Editing an antibody Fv against a Bacillales pullulanase

The target is a protein annotated as a pullulanase from Bacillales, and the sequence used here may be a single domain of it. The site combines a strand near the N-terminus with a helix and loop near the C-terminus.

Target sequence: MIKITEFTVEKINDPFGILTGDRYEYMLELDVPEDDELYTETGVSVKVIFRVEDGNRGIVKYDLMDKATSQPMDFELEDDEYAAIESFCLSNLPEEA

Starting Fv: VH: QVQLQQPGAELVKPGASVKLSCKASGYTSTLAAFHWVKQRPGRGLEWIGRINLNNGNTAYNEKFKSKATLTVDKPSSTAYMALSSLTSADSAVYYCAREDFAEFIGIEYWGQGTTLTVSS VL: QAVVTQESALTTSPGETVTLTCRSSTGAVTKYQFVNWVQEKPDHLFTGLIGGFGNRIPGVPARFSGSLIGDKAALTITGGQTEDEAIYFCALQYDTVWVFGGGTKLTVL

Predicted starting complex, target first:
């Protein structure tokens, strides 16, 4: 039901070496149907912190935001939306991850 | 509307290499991957690998890592699979298929396949 | 290496409901596992039916639905038609790799 229209991904720097595994910050732009609870006229963005550690890959944290204002949205992803975004992040990791 | 165009047949000699093509038309999104699948009678479908159109990342079935090399030309939305050191075991129909990441559809469109014949 | 298992053949009649299953050798198929269902008709015509997490691909008839049943993925054809006679493959994603099932030949008599 949701659609990803654009994204960026950047590896998070860990200069002090305190994180286990690698972390990536995804910024996803969503196109949400008008009848969905997440719908806004200005659009929805999702910031995702994605972890890659030996044998473990997944979302650590996500934040839903209004695209125009960057204000947090007080909503949670449905289970299928969560799983879809996790799969997207897994499929689009930078090659040198 | 959206179509994946593959050559119908390729005839090559043992020991040679071949580069198979798969051109997507009617679709311009780069949030996609191209998959390659081998079909032989009695051996089912074997997934060879995929290539991400947007960043060129690949994933391979381990069985095919030394046989197949996947590349993509982003401006033309064309995927390629190079097969090396051909033997009669490589004779098969090879399909490309396109996976859509943006709408979470998965593998949506299939090419009609290229019949590869490796013959002396 | 993972093995994906499907019924080798099933028979149904027009108007009947039939369910095809797709089993993973590594354990239960979960809601987080990407599952595709593909139809092969004569002349090597492959058409995607179900993608993602049970989502019907646009243009696919509503009688086709994807789900999880117990620890397996399932394709249900509700009110099957004679044109549904085909071979049906499932494919499962394991991390970055995909594995196809052996395919189910569906006969509609």
């Amino acid at each position: 039901m949701i659609k990803i229209t654009e994204f960026t991904v950047e590896k998070i720097n860990d200069p002090f070496g305190i994180l286990t595994g690698d972390r990536y910050e995804y910024m996803l732009e969503l196109d949400v149907p008008e009848d969905d609870e997440l719908y806004t006229e200005t659009g929805v963005s999702v910031k995702v912190i994605f972890r890659v550690e030996d044998g473990n890959r997944g979302i650590v944290k996500y934040d839903l935001m209004d695209k125009a204002t960057s204000q947090p949205m007080d909503f949670e992803l449905e289970d299928d939306e969560y799983a879809a975004i996790e799969s997207f992040c897994l499929s689009n990791l930078p090659e040198e991850a | 509307q959206v179509q994946l165009q593959q050559p119908g047949a390729e005839l090559v000699k043992p020991g040679a290499s071949v580069k198979l093509s798969c051109k997507a038309s009617g679709y311009t999104s780069t949030l996609a991957a191209f998959h390659w699948v081998k079909q032989r009678p009695g051996r089912g479908l074997e997934w060879i690998g995929r290539i991400n159109l947007n960043n060129g990342n690949t994933a391979y079935n381990e069985k095919f890592k030394s046989k197949a090399t996947l590349t993509v030309d982003k401006p033309s939305s064309t995927a390629y699979m190079a097969l090396s050191s051909l033997t009669s075991a490589d004779s098969a129909v090879y399909y490309c298929a396109r996976e859509d990441f943006a709408e979470f559809i998965g593998i949506e469109y299939w090419g009609q396949g290229t019949t590869l014949t490796v013959s002396s | 290496q993972a093995v994906v298992t499907q019924e080798s053949a099933l028979t149904t009649s027009p108007g009947e409901t039939v369910t095809l299953t797709c089993r993973s050798s590594t354990g239960a198929v979960t809601k987080y596992q990407f599952v595709n269902w593909v139809q092969e008709k004569p002349d090597h015509l492959f058409t995607g039916l179900i993608g993602g997490f049970g989502n019907r691909i646009p243009g696919v008839p509503a009688r086709f639905s994807g789900s999880l049943i117990g620890d397996k993925a399932a394709l249900t054809i509700t009110g099957g038609q004679t044109e549904d006679e085909a071979i049906y493959f499932c494919a499962l994603q394991y991390d970055t790799v995909w594995v196809f099932g052996g395919g189910t030949k569906l006969t509609v008599l």

All structures and binding outcomes described here are computed predictions, not measurements. Antibody residues are labelled VH or VL and numbered sequentially along each chain. Each variant is compared with the parent, meaning the best design so far.

1. VH Asn55→Lys leaves predicted binding about the same. This CDR-H2 asparagine only grazes target Asn92 and Leu93, and the lysine only grazes target Val9. Neither makes a substantial contact, which may explain the indifference. The edit is not kept.

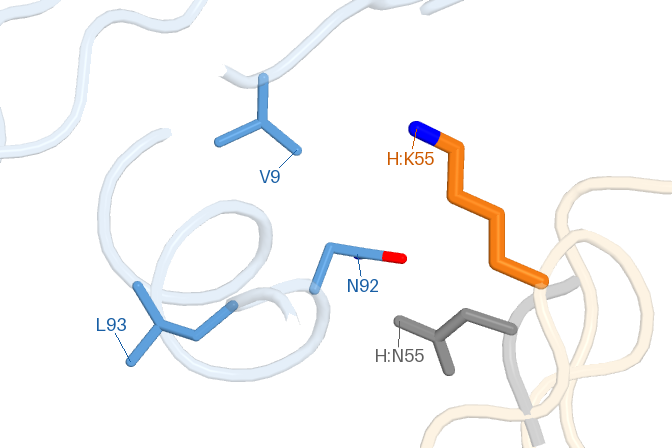
VH Asn55→Lys near target Val9, Asn92 and Leu93, with the old side chain gray, the new one orange and target residues blue. In every panel, a dashed line is a polar contact in that particular model; the discussion ignores those that don't recur across predictions.

2. VH Asn52→Gly is expected to reduce affinity. In the parent, this CDR-H2 asparagine hydrogen-bonds to target Asn92 and to the backbone of target Ser91, at the end of the helix. Glycine has no side chain to make those bonds and may also loosen the loop, although the variant's placement is too uncertain to confirm this. VH Asn52 stays.

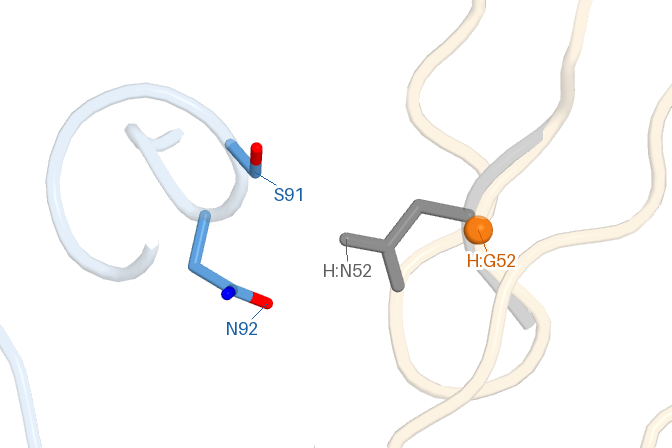
VH Asn52→Gly laid onto the parent's pose, with target Ser91 and Asn92.

3. With VH Asn54→Arg, the modelled interaction gets stronger. The asparagine, also in CDR-H2, hardly reaches target Phe7. Arginine lies against that residue, hydrogen-bonds to its backbone and forms a salt bridge with target Glu6. Its length and positive charge appear well suited to a strand with adjacent acidic and aromatic residues. This variant becomes the parent.

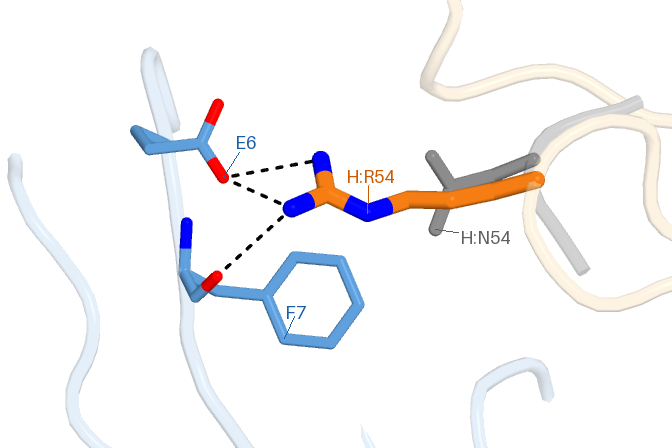
VH Asn54→Arg beside target Glu6 and Phe7.

4. For VH Arg54→Tyr, the predicted effect is strongly negative. The model cannot place this variant reliably, so the tyrosine's contacts are unknown. A neutral ring cannot replace the salt bridge to target Glu6, and its rigid bulk may fit poorly where a flexible arginine lies. The parent keeps arginine.

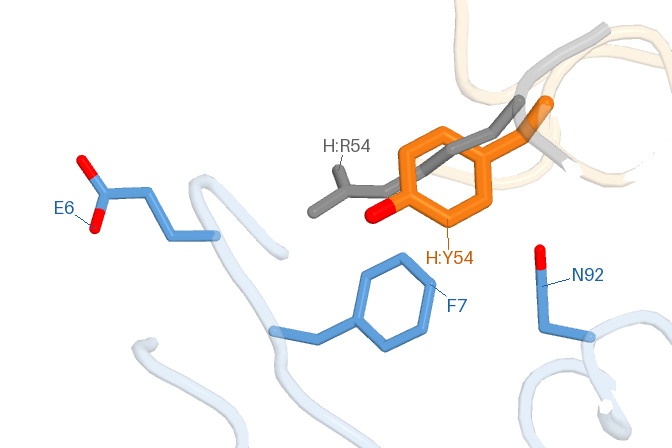
VH Arg54→Tyr with target Glu6, Phe7 and Asn92.

5. VH Arg50→Pro/VH Phe104→Gly is much less likely to bind, by the model. In the parent, VH Arg50 rests on target Ser91, while VH Phe104 in CDR-H3 covers a hydrophobic patch of target Met1, Ile2, Ile4 and Ala84. No dependable bound structure emerges for the variant. Glycine probably leaves the patch uncovered, and proline may distort the base of CDR-H2, but their effects cannot be separated. Both edits are dropped.

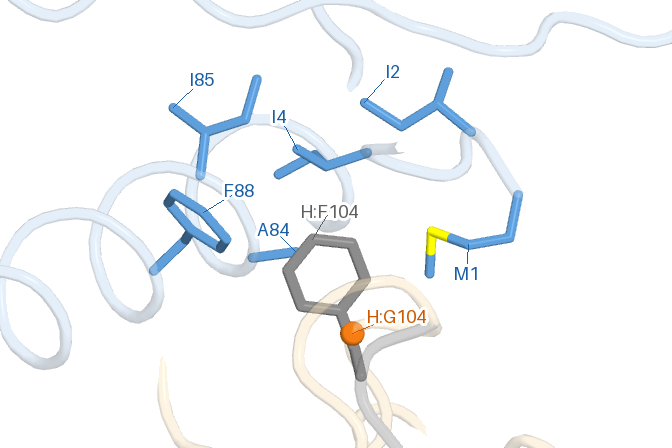
VH Phe104→Gly with target Met1, Ile2, Ile4, Ala84, Ile85 and Phe88.

6. VL Gln93→Arg is expected to enhance affinity. The CDR-L3 glutamine merely brushes target Ser87, Leu90 and Ser91, whereas arginine packs against Ser87 and hydrogen-bonds to it. Elsewhere, VL Lys31 leaves target Asp79 to form a salt bridge with Asp80 and touch Ala83, while VH Arg50 and VH Phe104 lose some packing. The longer side chain may help seat VL on the helix. The edit is carried forward.

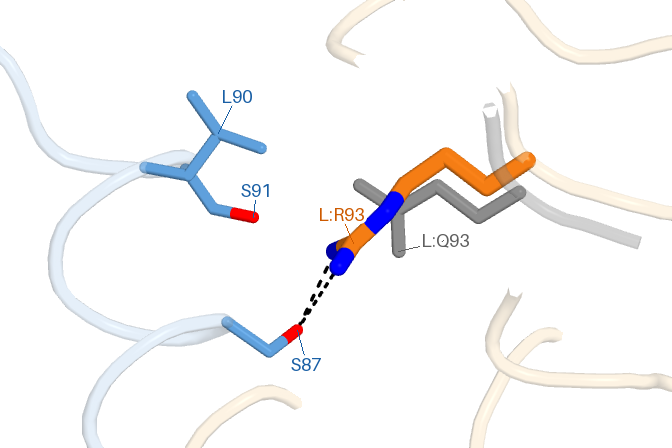
VL Gln93→Arg facing target Ser87, Leu90 and Ser91.

7. VH Asn52→Ser weakens the modelled interaction. Serine keeps the hydrogen bond to target Asn92 but loses the one to the backbone of target Ser91. Its short hydroxyl side chain seems unable to span both partners as the amide does, and new contacts elsewhere in CDR-H2 apparently do not compensate. The parent is unchanged.

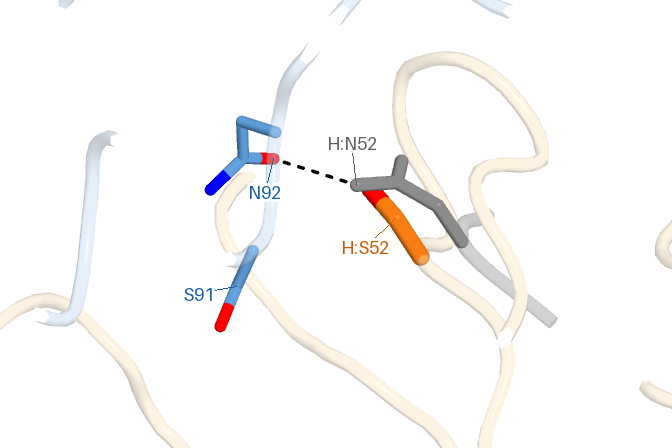
VH Asn52→Ser with target Ser91 and Asn92.

8. The predicted effect of VL Asp95→His is negative. The CDR-L3 aspartate sits against target Arg57 and forms a salt bridge with it, while histidine only skims target Arg57 and Leu90. Histidine is mostly uncharged at neutral pH, so the lost charge pair is the likely cause. The aspartate is retained.

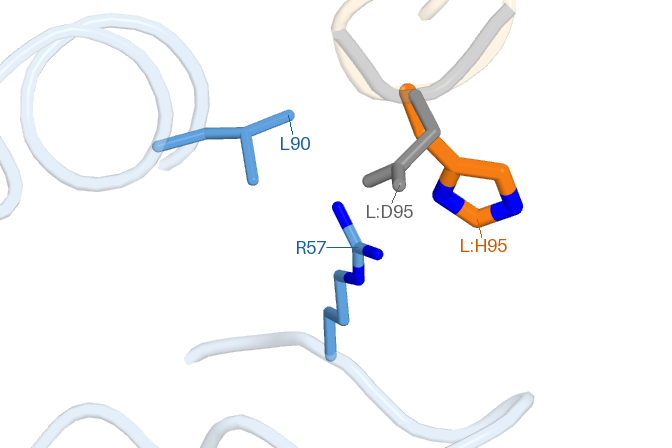
VL Asp95→His near target Arg57 and Leu90.

9. VH Thr58→Tyr makes binding less likely, by the model. The threonine hydrogen-bonds to target Glu96 in the C-terminal loop. Tyrosine just leans on that glutamate, and neighbouring VH Asn57 loses its own contact with it. Both side chains carry a hydroxyl, but tyrosine probably holds it too far out to make the same bond. The edit is discarded.

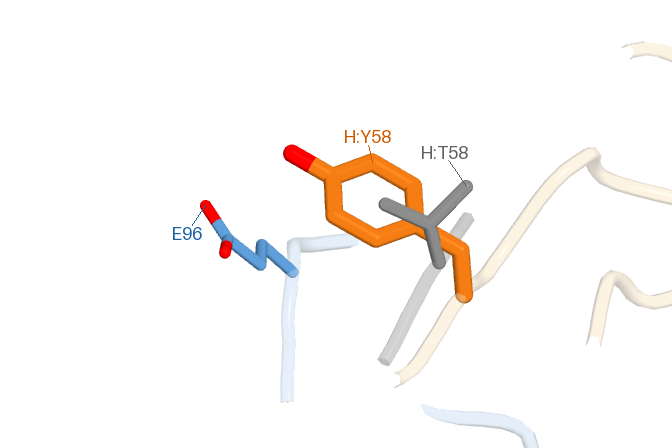
VH Thr58→Tyr beside target Glu96.

10. VH Arg54→Tyr/VL Lys31→Ser is expected to reduce affinity greatly. Tyrosine still contacts target Phe7, but without the backbone hydrogen bond or the salt bridge to target Glu6. In CDR-L1, serine gives up the salt bridge to target Asp80 and scarcely reaches Ala83. Each edit removes a positive charge facing an acidic residue. Since the tyrosine alone is very damaging in variant 4, the serine's share is unclear. Neither is kept.

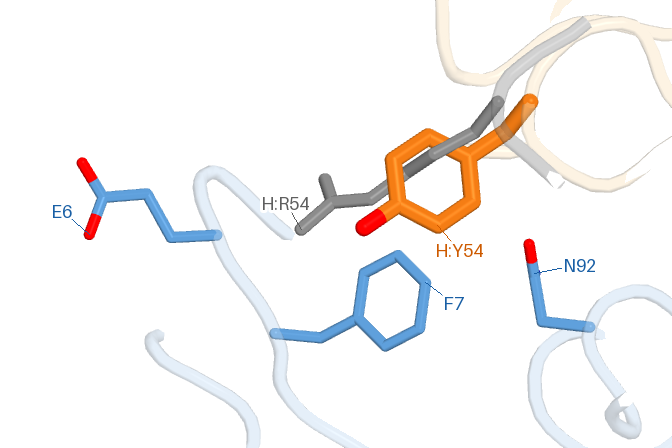
VH Arg54→Tyr shown with target Glu6, Phe7 and Asn92.

11. VH Glu103→Val/VL Thr96→Val has a roughly neutral predicted effect. VH Val103 still lies against target Lys3 but loses the salt bridge, and VL Val96 touches target Leu90 as the threonine does. Either this salt bridge contributes little or the two edits offset each other. The parent stays as it is.

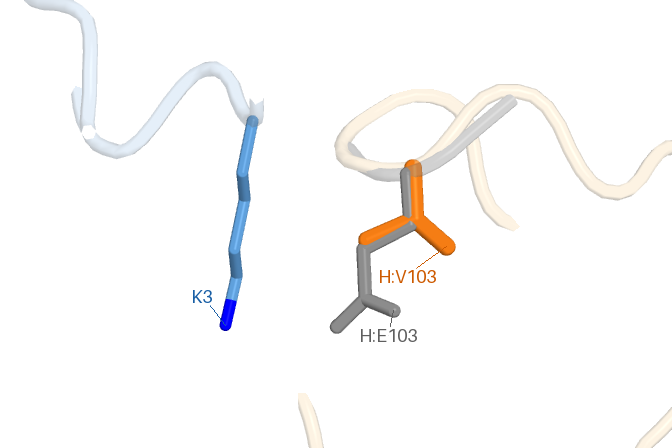
VH Glu103→Val next to target Lys3.

12. With VH Arg54→His, the modelled interaction gets weaker. Histidine preserves the packing against target Phe7 but makes neither the hydrogen bond to its backbone nor the salt bridge to target Glu6. Together with the asparagine and tyrosine results, this suggests that arginine's advantage lies in its polar contacts. Arginine remains.

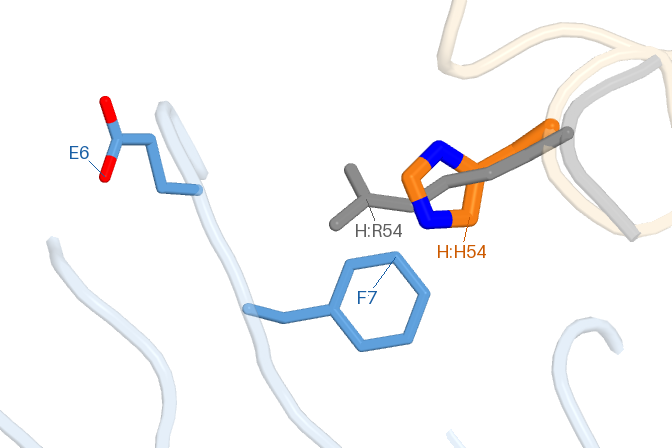
VH Arg54→His with target Glu6 and Phe7.

13. VL Phe34→Leu has a negative predicted effect. Both side chains make only slight contact with target Ser87, so direct contacts do not explain the result. Nearby, VL Lys31 shifts its salt bridge from target Asp80 to Asp79 and leaves Ala83, which hints that the aromatic ring helps position CDR-L1. The edit is not adopted.

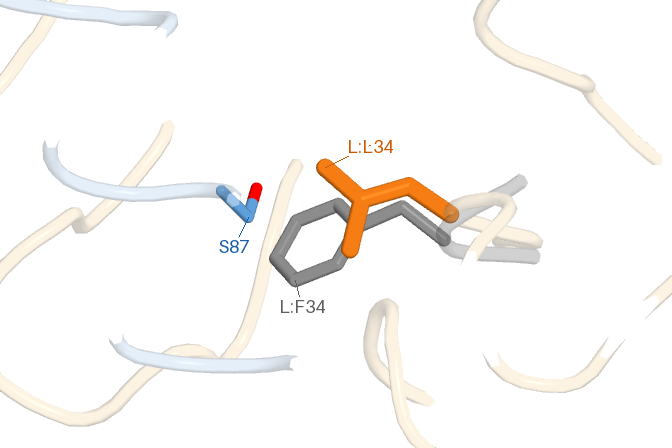
VL Phe34→Leu near target Ser87.

14. VH Ile105→Tyr/VL Thr96→Val is more likely to bind, by the model. Neither residue at VH position 105 touches the target consistently. VL Val96 keeps the contact with target Leu90 and adds Ala97, both suitable partners for a nonpolar side chain. VL Lys31 gains packing against target Asp79 and Asp80, while VH Glu103 loses its salt bridge to target Lys3. The same valine appears in the neutral variant 11, so the tyrosine may help indirectly, but neither edit is tested alone. Both enter the parent.

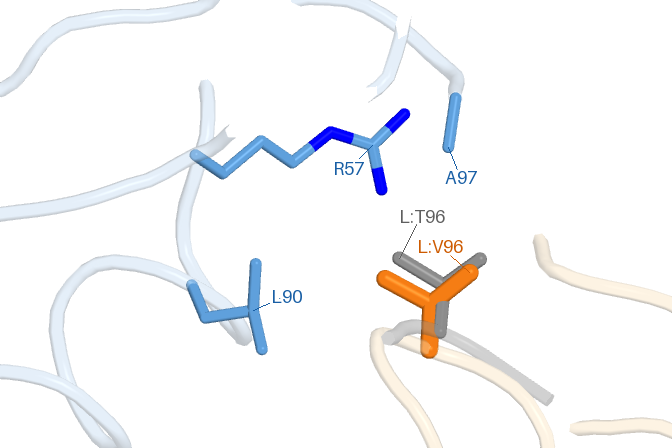
VL Thr96→Val with target Arg57, Leu90 and Ala97.

15. VH Asn52→Ser, now made in the updated parent, is again expected to reduce affinity. This time serine hydrogen-bonds to neither target Ser91 nor Asn92, and VH Asn57 loses contacts with target Pro94, Glu95 and Glu96. The amide may therefore also help hold CDR-H2 against the target's C-terminal loop. The edit is dropped.

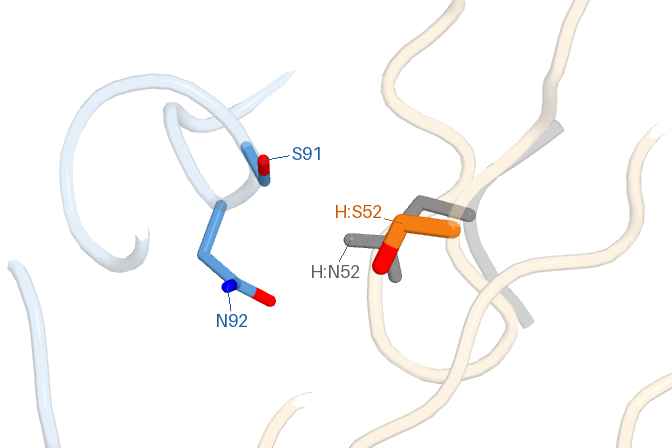
VH Asn52→Ser shown beside target Ser91 and Asn92.

The best design overall is variant 14, which carries VH Asn54→Arg/VH Ile105→Tyr/VL Gln93→Arg/VL Thr96→Val. By the model, it is far more likely to bind than the starting Fv, and its interface is predicted with confidence.

Final Fv: VH: QVQLQQPGAELVKPGASVKLSCKASGYTSTLAAFHWVKQRPGRGLEWIGRINLRNGNTAYNEKFKSKATLTVDKPSSTAYMALSSLTSADSAVYYCAREDFAEFYGIEYWGQGTTLTVSS VL: QAVVTQESALTTSPGETVTLTCRSSTGAVTKYQFVNWVQEKPDHLFTGLIGGFGNRIPGVPARFSGSLIGDKAALTITGGQTEDEAIYFCALRYDVVWVFGGGTKLTVL

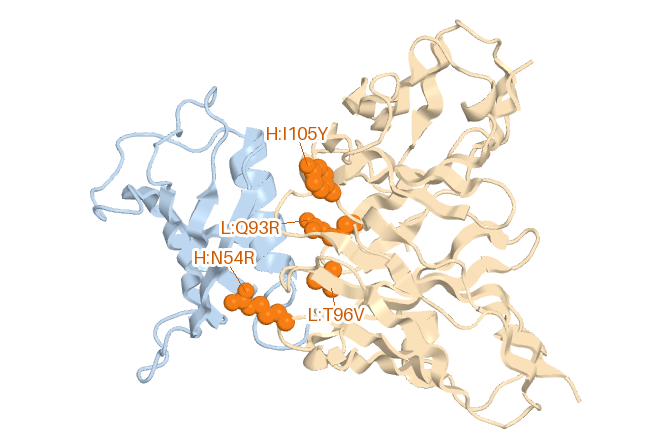
The whole final complex, with the target pale blue, the Fv pale orange and side chains that differ from the start as orange spheres.

Against this target, the predictions favor a hydrophobic centre bordered by well-matched polar side chains. In the centre, VH Leu31, VH Phe101 and VH Phe104 together cover target Ile2, Ile4, Phe7, Ala84 and Phe88, while VH Ala102 pairs backbone to backbone with target Ile4. In CDR-H2, they favor VH Arg54 for target Glu6 and Phe7, the amide of VH Asn52 for target Ser91 and Asn92, and the short hydroxyl side chain of VH Thr58 for target Glu96.

On the VL side, the favored design pairs VL Arg93 with target Ser87, VL Asp95 with target Arg57 and VL Lys31 with target Asp80, and it keeps the ring of VL Phe34. VL Val96 and VH Tyr105 are supported only as a pair. The predictions argue against shortening VH Asn52, placing rings at VH positions 54 or 58, removing the charge of VL Asp95, or combining proline at VH position 50 with glycine at VH position 104.